Nanobody variants against an Enterococcus FeS cluster biogenesis protein

A phenylalanine on a strand marks this site, offering both a surface to pack against and a backbone to pair with. It belongs to the target, an FeS cluster biogenesis domain-containing protein from Enterococcus. The binder is a 125-residue nanobody. Every structure and outcome here comes from prediction, and none from measurement.

Target sequence: MKITVDEAAKEKISAHLGAGKLLLLTFEDGVGAYSQHAMIHMQTQFSINIISSEMERTDYDEKIPSEIGDFWIKGYSKEDLQEEIRIKFNPRLSTFSLSGEGGMIDDNMGFIDFTKN

Starting binder: QVQLVESGGGSVQAGGSLRLSCAASGSTSSILIMGWFRQAPGKEREGVAALTVSTGTTYYANSVKGRFTVSLDNAKNTVYLQMNSLKPEDTALYYCAALAESEDEDDPGVMYMYWGQGTQVTVSA

Computed backbone of the complex, before any changes:
Amino acid sequence: MKITVDEAAKEKISAHLGAGKLLLLTFEDGVGAYSQHAMIHMQTQFSINIISSEMERTDYDEKIPSEIGDFWIKGYSKEDLQEEIRIKFNPRLSTFSLSGEGGMIDDNMGFIDFTKN
Amino acid sequence: QVQLVESGGGSVQAGGSLRLSCAASGSTSSILIMGWFRQAPGKEREGVAALTVSTGTTYYANSVKGRFTVSLDNAKNTVYLQMNSLKPEDTALYYCAALAESEDEDDPGVMYMYWGQGTQVTVSA
């Protein structure tokens, strides 16, 4: 599996990265420390999360490579993903989207930074 | 910035009730979701209940459905968790949480999770 990240998305995400930070691709099923089922009402199925490397992530046991680093995932969420997935940012809507070779997966991804505040 | 202050925790016997409160202050107009997480000793933090601010729609973990009720007083920016029919398994540190949009005009599309300090709930058999 691999993730490609368009230039606009790369700029947005990389601004929140740094030493001691990790990327997650979170399936919003309410399982684990970083998922909320309430995201479904915002029509979000997946979120990009920024966490600190010391934060607990027991459920995030697999990773997918990208040009901006590995995205850690809950391994069972692979069933809702595809082999070649793409993250894009729409500047007009200020929203992220996730697509694969089979088409659109999520056109309203969350982007949540858990390391500020 | 959003600040959250929980109150209402305590000790109760099984079958009892408690009501938790969480007052939000600061940039409260940016809050999209408010809710409650809990962390029992030796376990990871888990979501308990949440609501969307715009619609009032609520969500509950299966383990608390029918026993717990989350509600919001928008005028006070305060979320409540009414906990009924408490069980020893509900013993945990309960955290208020808020998901809010960034107010930075140069960083649209990012959200931040804000946490309270937690309030202890102990349910004895």

Numbering runs sequentially along each chain and follows no antibody scheme. Each variant is compared with the parent, the best design so far.

Variant 1. The change is G109L in CDR3, where the glycine only grazes target S94 and F111. With G109L, the predicted affinity for the target falls. The leucine lies against target F89 and S94, but target K12 loses its salt bridge to binder D107 and its hydrogen bond to the backbone of binder P108. The new packing may be too little to repay those losses. The parent stays.

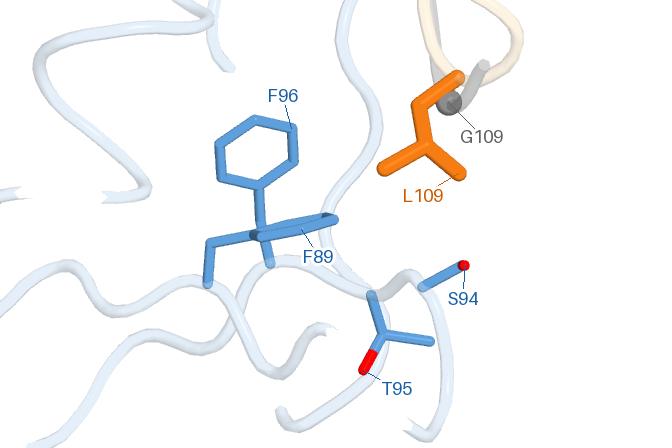
G109L beside target F89, S94 and F96, with the old side chain gray, the new one orange and target residues blue. These views use one predicted model apiece and draw its polar contacts as dashes; a bond that most other predictions lack is treated as absent in the text.

Variant 2. Y59T replaces a CDR2 tyrosine that rests on target H37, A38 and H41 and hydrogen-bonds to H41. In the model, Y59T makes the binder hold the target about as well as before. Threonine keeps only the A38 contact, while binder Q39 gains a hydrogen bond to target E56 and binder W115 meets target F114. These gains may offset the missing ring. The change is not kept.

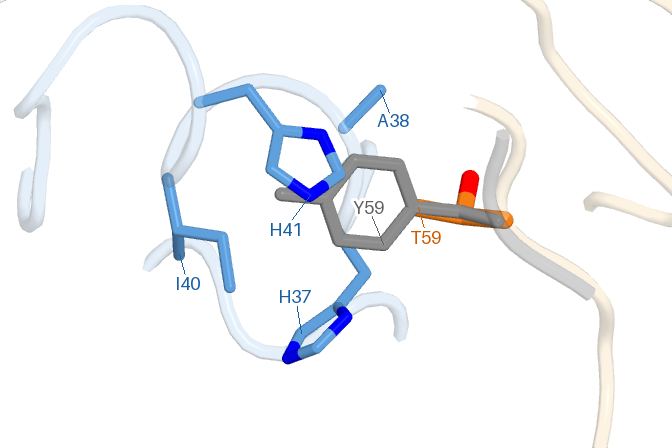
Y59T with target H37, A38, I40 and H41.

Variant 3. Y59H comes with Y112E in CDR3. Binder Y59 touches target H37, A38 and H41, and binder Y112 lies against target H16, D113 and K116. If both changes are made, the binder is expected to bind far worse. No reliable pose emerges. A glutamate near target D113 could be repelled, but the two changes cannot be separated, and both are dropped.

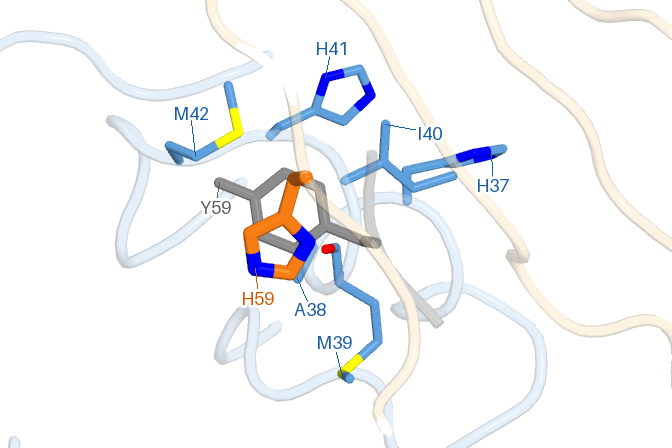
Y59H with target residues H37 through M42.

Variant 4. Y114I alters a CDR3 tyrosine that leans on target N117. Predicted binding goes down sharply with Y114I. The model cannot place this binder with confidence, and that one contact does not explain so large a loss. The ring may help support the CDR3 loop. The parent stays.

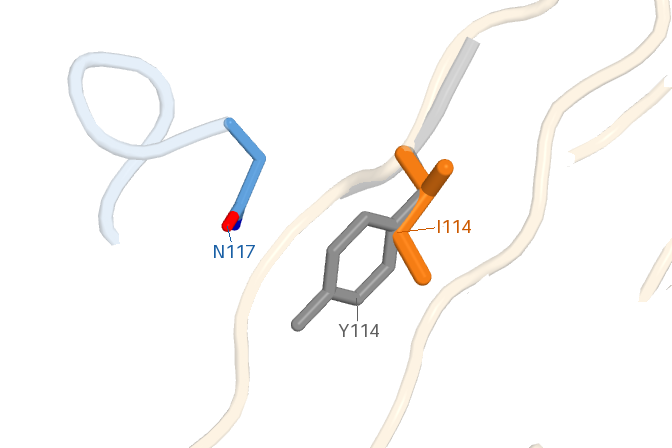
Y114I near target N117, with the variant laid onto the parent's pose.

Variant 5. D107T replaces the CDR3 aspartate that forms a salt bridge with target K12 and a hydrogen bond with target H16. The D107T variant is predicted to bind much less strongly. Its pose is too uncertain to give contacts. Neutral threonine cannot form the salt bridge, which plausibly anchors the loop to this target helix. The aspartate is retained.

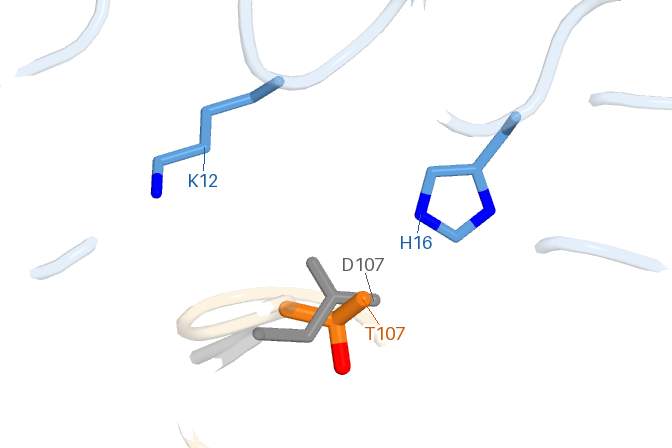
D107T with target K12 and H16.

Variant 6. Y112R changes only the CDR3 tyrosine lying against target H16, D113 and K116. With Y112R, computed affinity falls steeply. Arginine touches just K116, bringing two positive charges together. Binder M111 loses its backbone hydrogen bond to target D113, and binder Y59 leaves target A38. Lost ring packing, made worse by repulsion, is the likely cause. The parent stays.

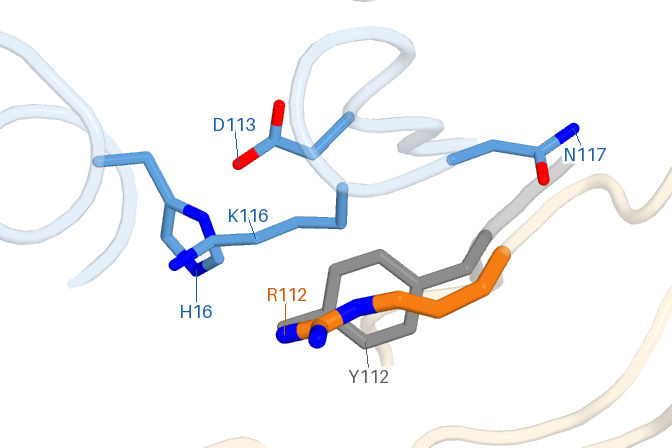
Y112R with target H16, D113, K116 and N117.

Variant 7. G109F and Y112T come together in CDR3. The glycine scarcely reaches target S94 and F111, while the tyrosine contacts target H16, D113 and K116. The pair makes little difference to modelled binding. Phenylalanine settles among target K12, F89, F96 and F111, whereas threonine only brushes target K116 and N117. Three hydrogen bonds go, from binder D107, P108 and M111 to target H16, K12 and D113 respectively. The phenylalanine packs more widely than leucine in variant 1 and may balance these losses, though it is not tested alone. Neither change is kept.

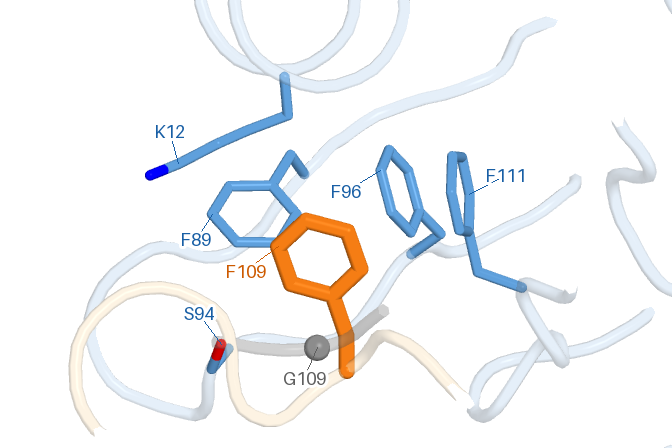
G109F with target K12, F89, S94, F96 and F111.

Variant 8. I33M replaces a CDR1 isoleucine that sits against target A38 and M42. If I33M is made, the binder is predicted to bind worse. Methionine touches target Q36 and A38, and both it and binder L32 are now out of contact with target M42. Binder M113 gains a backbone hydrogen bond to target D113 and binder Y114 reaches target K116, apparently too little to replace the hydrophobic cover on M42. The parent stays.

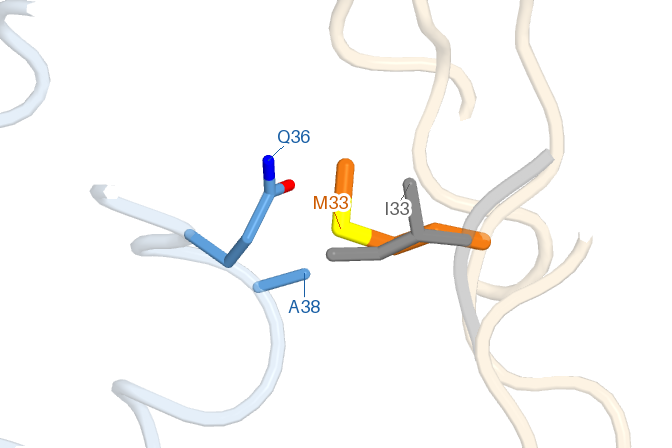
I33M with target Q36 and A38, the old binder laid onto the new pose.

Variant 9. Y112Q puts a neutral amide in place of the CDR3 ring that meets target H16, D113 and K116. On this change, predicted binding goes down. Glutamine makes only glancing contact with target K116 and N117. Binder M111 trades target I112 for M39 and loses its backbone bond to target D113. Since no charge is added, the ring itself seems to help seat the neighboring backbone. The tyrosine is retained.

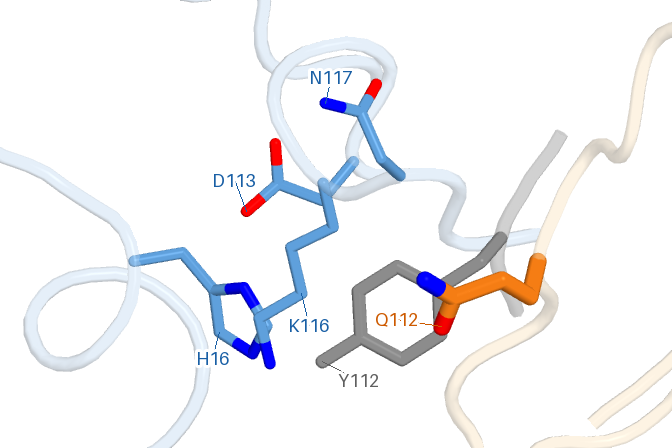
Y112Q with target H16, D113, K116 and N117.

Variant 10. V110S replaces a CDR3 valine in contact with target H16 and F111. The V110S variant is expected to bind more strongly. Serine still touches F111 and now hydrogen-bonds to target K12 and H16, while the backbone of binder D107 adds a bond to K12. A small hydroxyl probably suits these polar neighbors better than valine's methyl groups do. This variant becomes the parent.

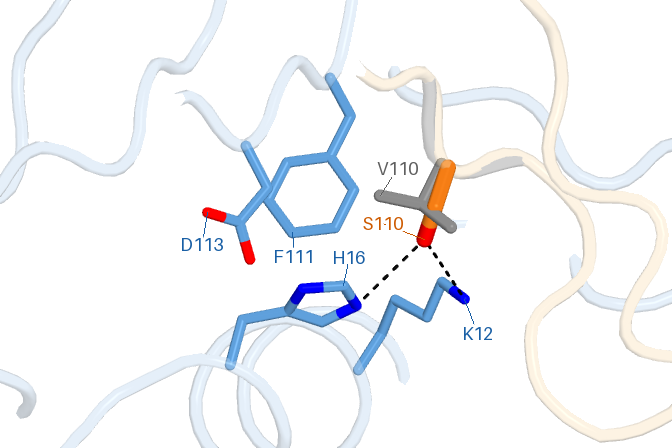
V110S with target K12, H16, F111 and D113.

Variant 11. Y59R changes the CDR2 tyrosine, which in this parent rests on target H37 and A38. With Y59R, modelled affinity falls. Arginine lies against target M42 instead, while binder L32 loses M42 and binder L99 loses target M39. Threonine is tolerated here in variant 2, so the cost may come from the long, charged chain disturbing nearby packing. The change is dropped.

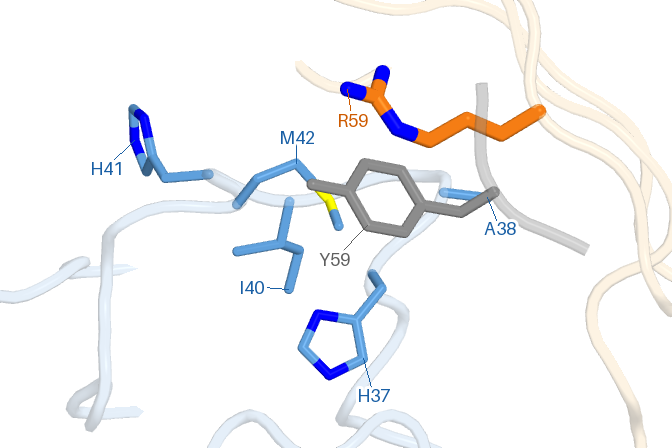
Y59R with target H37, A38, H41 and M42.

Variant 12. Y59H is paired with Y112L. The first tyrosine touches target H37 and A38, and the second target H16, D113 and K116. Together the changes make the binder bind far worse in the prediction. Histidine meets target H37 and H41, and leucine keeps only K116. Binder D107 gains a salt bridge to target K116, among other new contacts, but binder L32, E44 and L99 lose contacts with target M42, T58 and M39 respectively. Thinner packing at binder position 112 may contribute, though neither change is isolated. The parent stays.

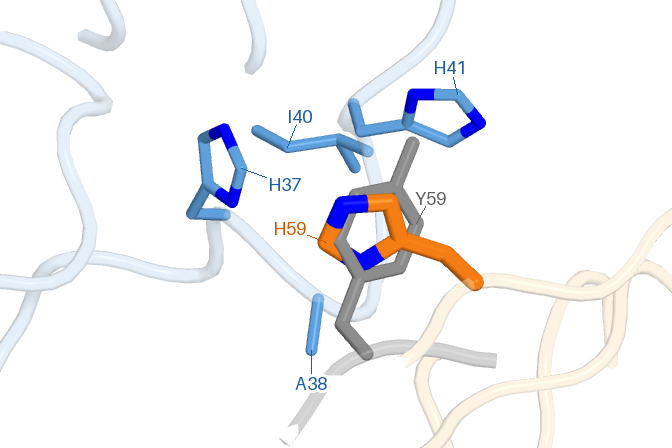
Y59H with target H37, A38, I40 and H41.

Variant 13. A50F enlarges a CDR2 alanine that hardly reaches target Q36 and A38. If A50F is made, the binder is expected to bind better. The ring meets Q36 and the binder shifts on the target. Binder L32 and I33 leave target M42, with I33 moving onto Q36, and framework F37 trades Q36 for target A33 and M55. The larger side chain seems to fill a gap and favor a different seating. This variant becomes the parent, carrying V110S and A50F.

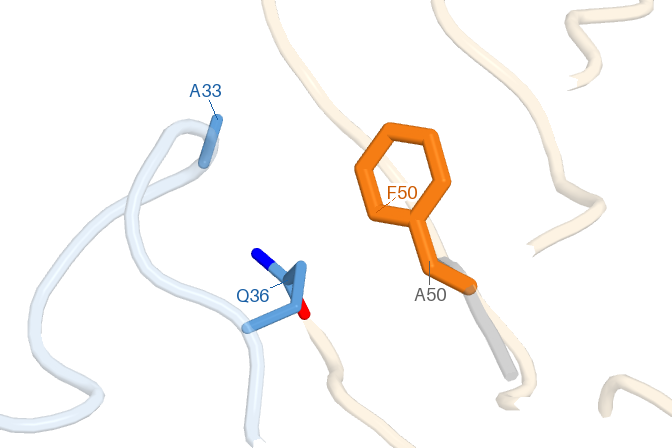
A50F with target A33 and Q36, the old binder laid onto the new pose.

Variant 14. F50S and Y112L remove two binder rings, the first lying on target Q36 and the second on target H16, D113 and K116. This variant is predicted to bind less strongly. Serine only skims target A38, and leucine holds just K116. The pose moves back, with binder I33 returning to target M42 and binder F37 to target Q36. That reversal fits a need for bulk at binder position 50, but either change could account for the loss. Both are dropped.

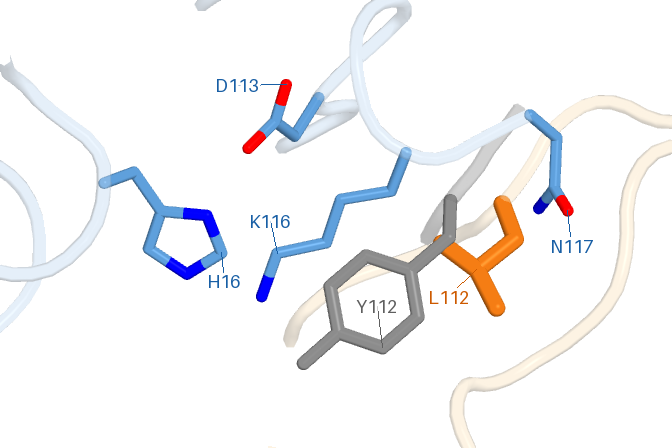
Y112L with target H16, D113, K116 and N117.

Variant 15. S110D replaces the CDR3 serine, which here hydrogen-bonds to target K12 and touches target F111. The S110D variant is computed to bind far less strongly. No dependable pose is found. Although aspartate might seem a natural partner for the lysine, its charge may be hard to bury beside target F111 or may repel target D113. The serine is retained.

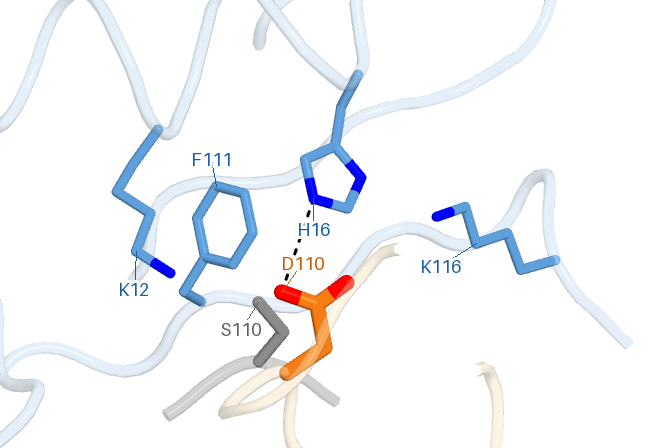
S110D with target K12, H16, F111 and K116.

Variant 16. L99I moves the branch point of a CDR3 side chain in faint contact with target I112. With L99I, predicted affinity falls a long way. Isoleucine meets target Q36 and the binder repositions. Binder I33 goes from Q36 back to target M42, binder F37 leaves target A33 and M55, and framework E44 hydrogen-bonds to target T58 but nears the like charge of target E56. Branching next to the backbone may be incompatible with the parent's seating. The parent stays.

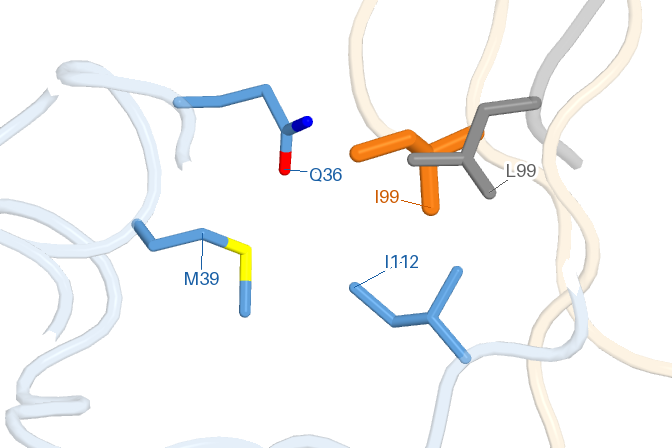
L99I with target Q36, M39 and I112.

Variant 17. T52S in CDR2 comes with M111L in CDR3. The threonine has no lasting target contact, while the methionine lies on target I112 and pairs its backbone with target F111 and D113. In the model, the two changes make the binder bind far better. Serine touches target M39 and hydrogen-bonds to its backbone. Leucine keeps the methionine's contacts and adds target H37. Binder T55 also bonds to the M39 backbone, and binder F50 moves from target Q36 onto M39. A closer fit around this target helix is the likely reason, though neither change can take the credit alone. Both are kept.

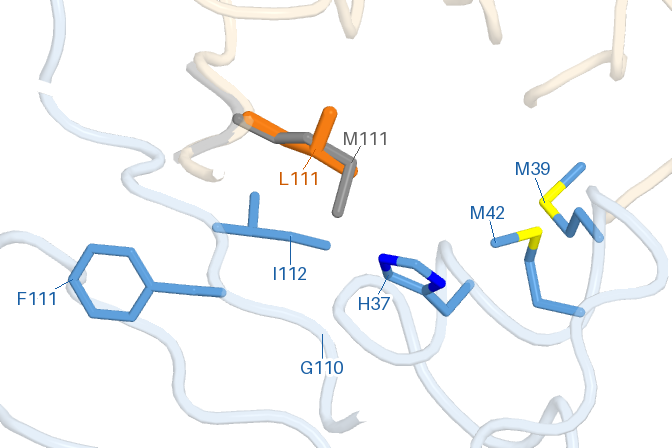
M111L with target H37, M39, F111 and I112.

The best design overall is variant 17, carrying A50F, T52S, V110S and M111L. It is predicted to bind far better than the starting binder, and its interface is modelled with confidence.

Final binder: QVQLVESGGGSVQAGGSLRLSCAASGSTSSILIMGWFRQAPGKEREGVAFLSVSTGTTYYANSVKGRFTVSLDNAKNTVYLQMNSLKPEDTALYYCAALAESEDEDDPGSLYMYWGQGTQVTVSA

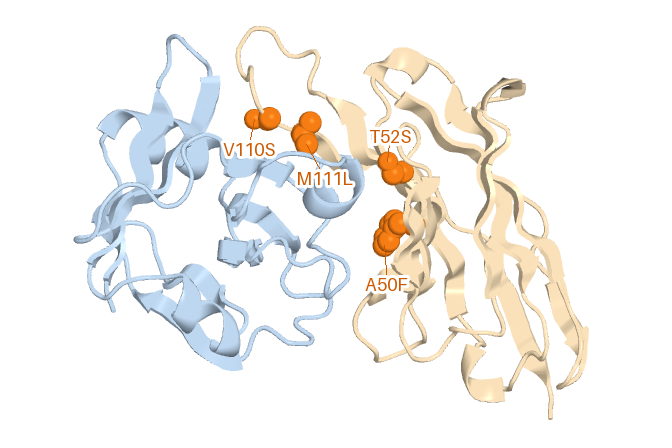
The whole final complex, with the target pale blue, the binder pale orange and side chains that differ from the start as orange spheres.

The predictions favor a binder whose CDR3 pairs with the target strand, here through the backbones of binder L111 and M113 against target F111 and D113. Beside that strand, target K12 and H16 favor polar partners, supplied by an aspartate at binder position 107 and a small, neutral serine at 110. Tyrosine is preferred at binder 112, where it spans target H16, D113 and K116, and also at binder 114, for reasons the contacts leave unclear.

Around target Q36 to I40, the models favor isoleucine at binder position 33, a bulky phenylalanine at 50, and serine at 52 together with leucine at 111. In the resulting pose, framework F37 covers target A33, Y34 and M55, and framework R45 forms a salt bridge with target E54. Binder position 59 accepts threonine in the starting design.

On the binder, the predictions argue against losing the charge at 107, adding a negative one at 110, placing arginine at 59 or 112, and giving up the ring at 112 without new packing elsewhere. They also disfavor leucine at 109, methionine at 33 and isoleucine at 99 or 114, so hydrophobicity alone is a poor guide here and the shape of each side chain appears to matter.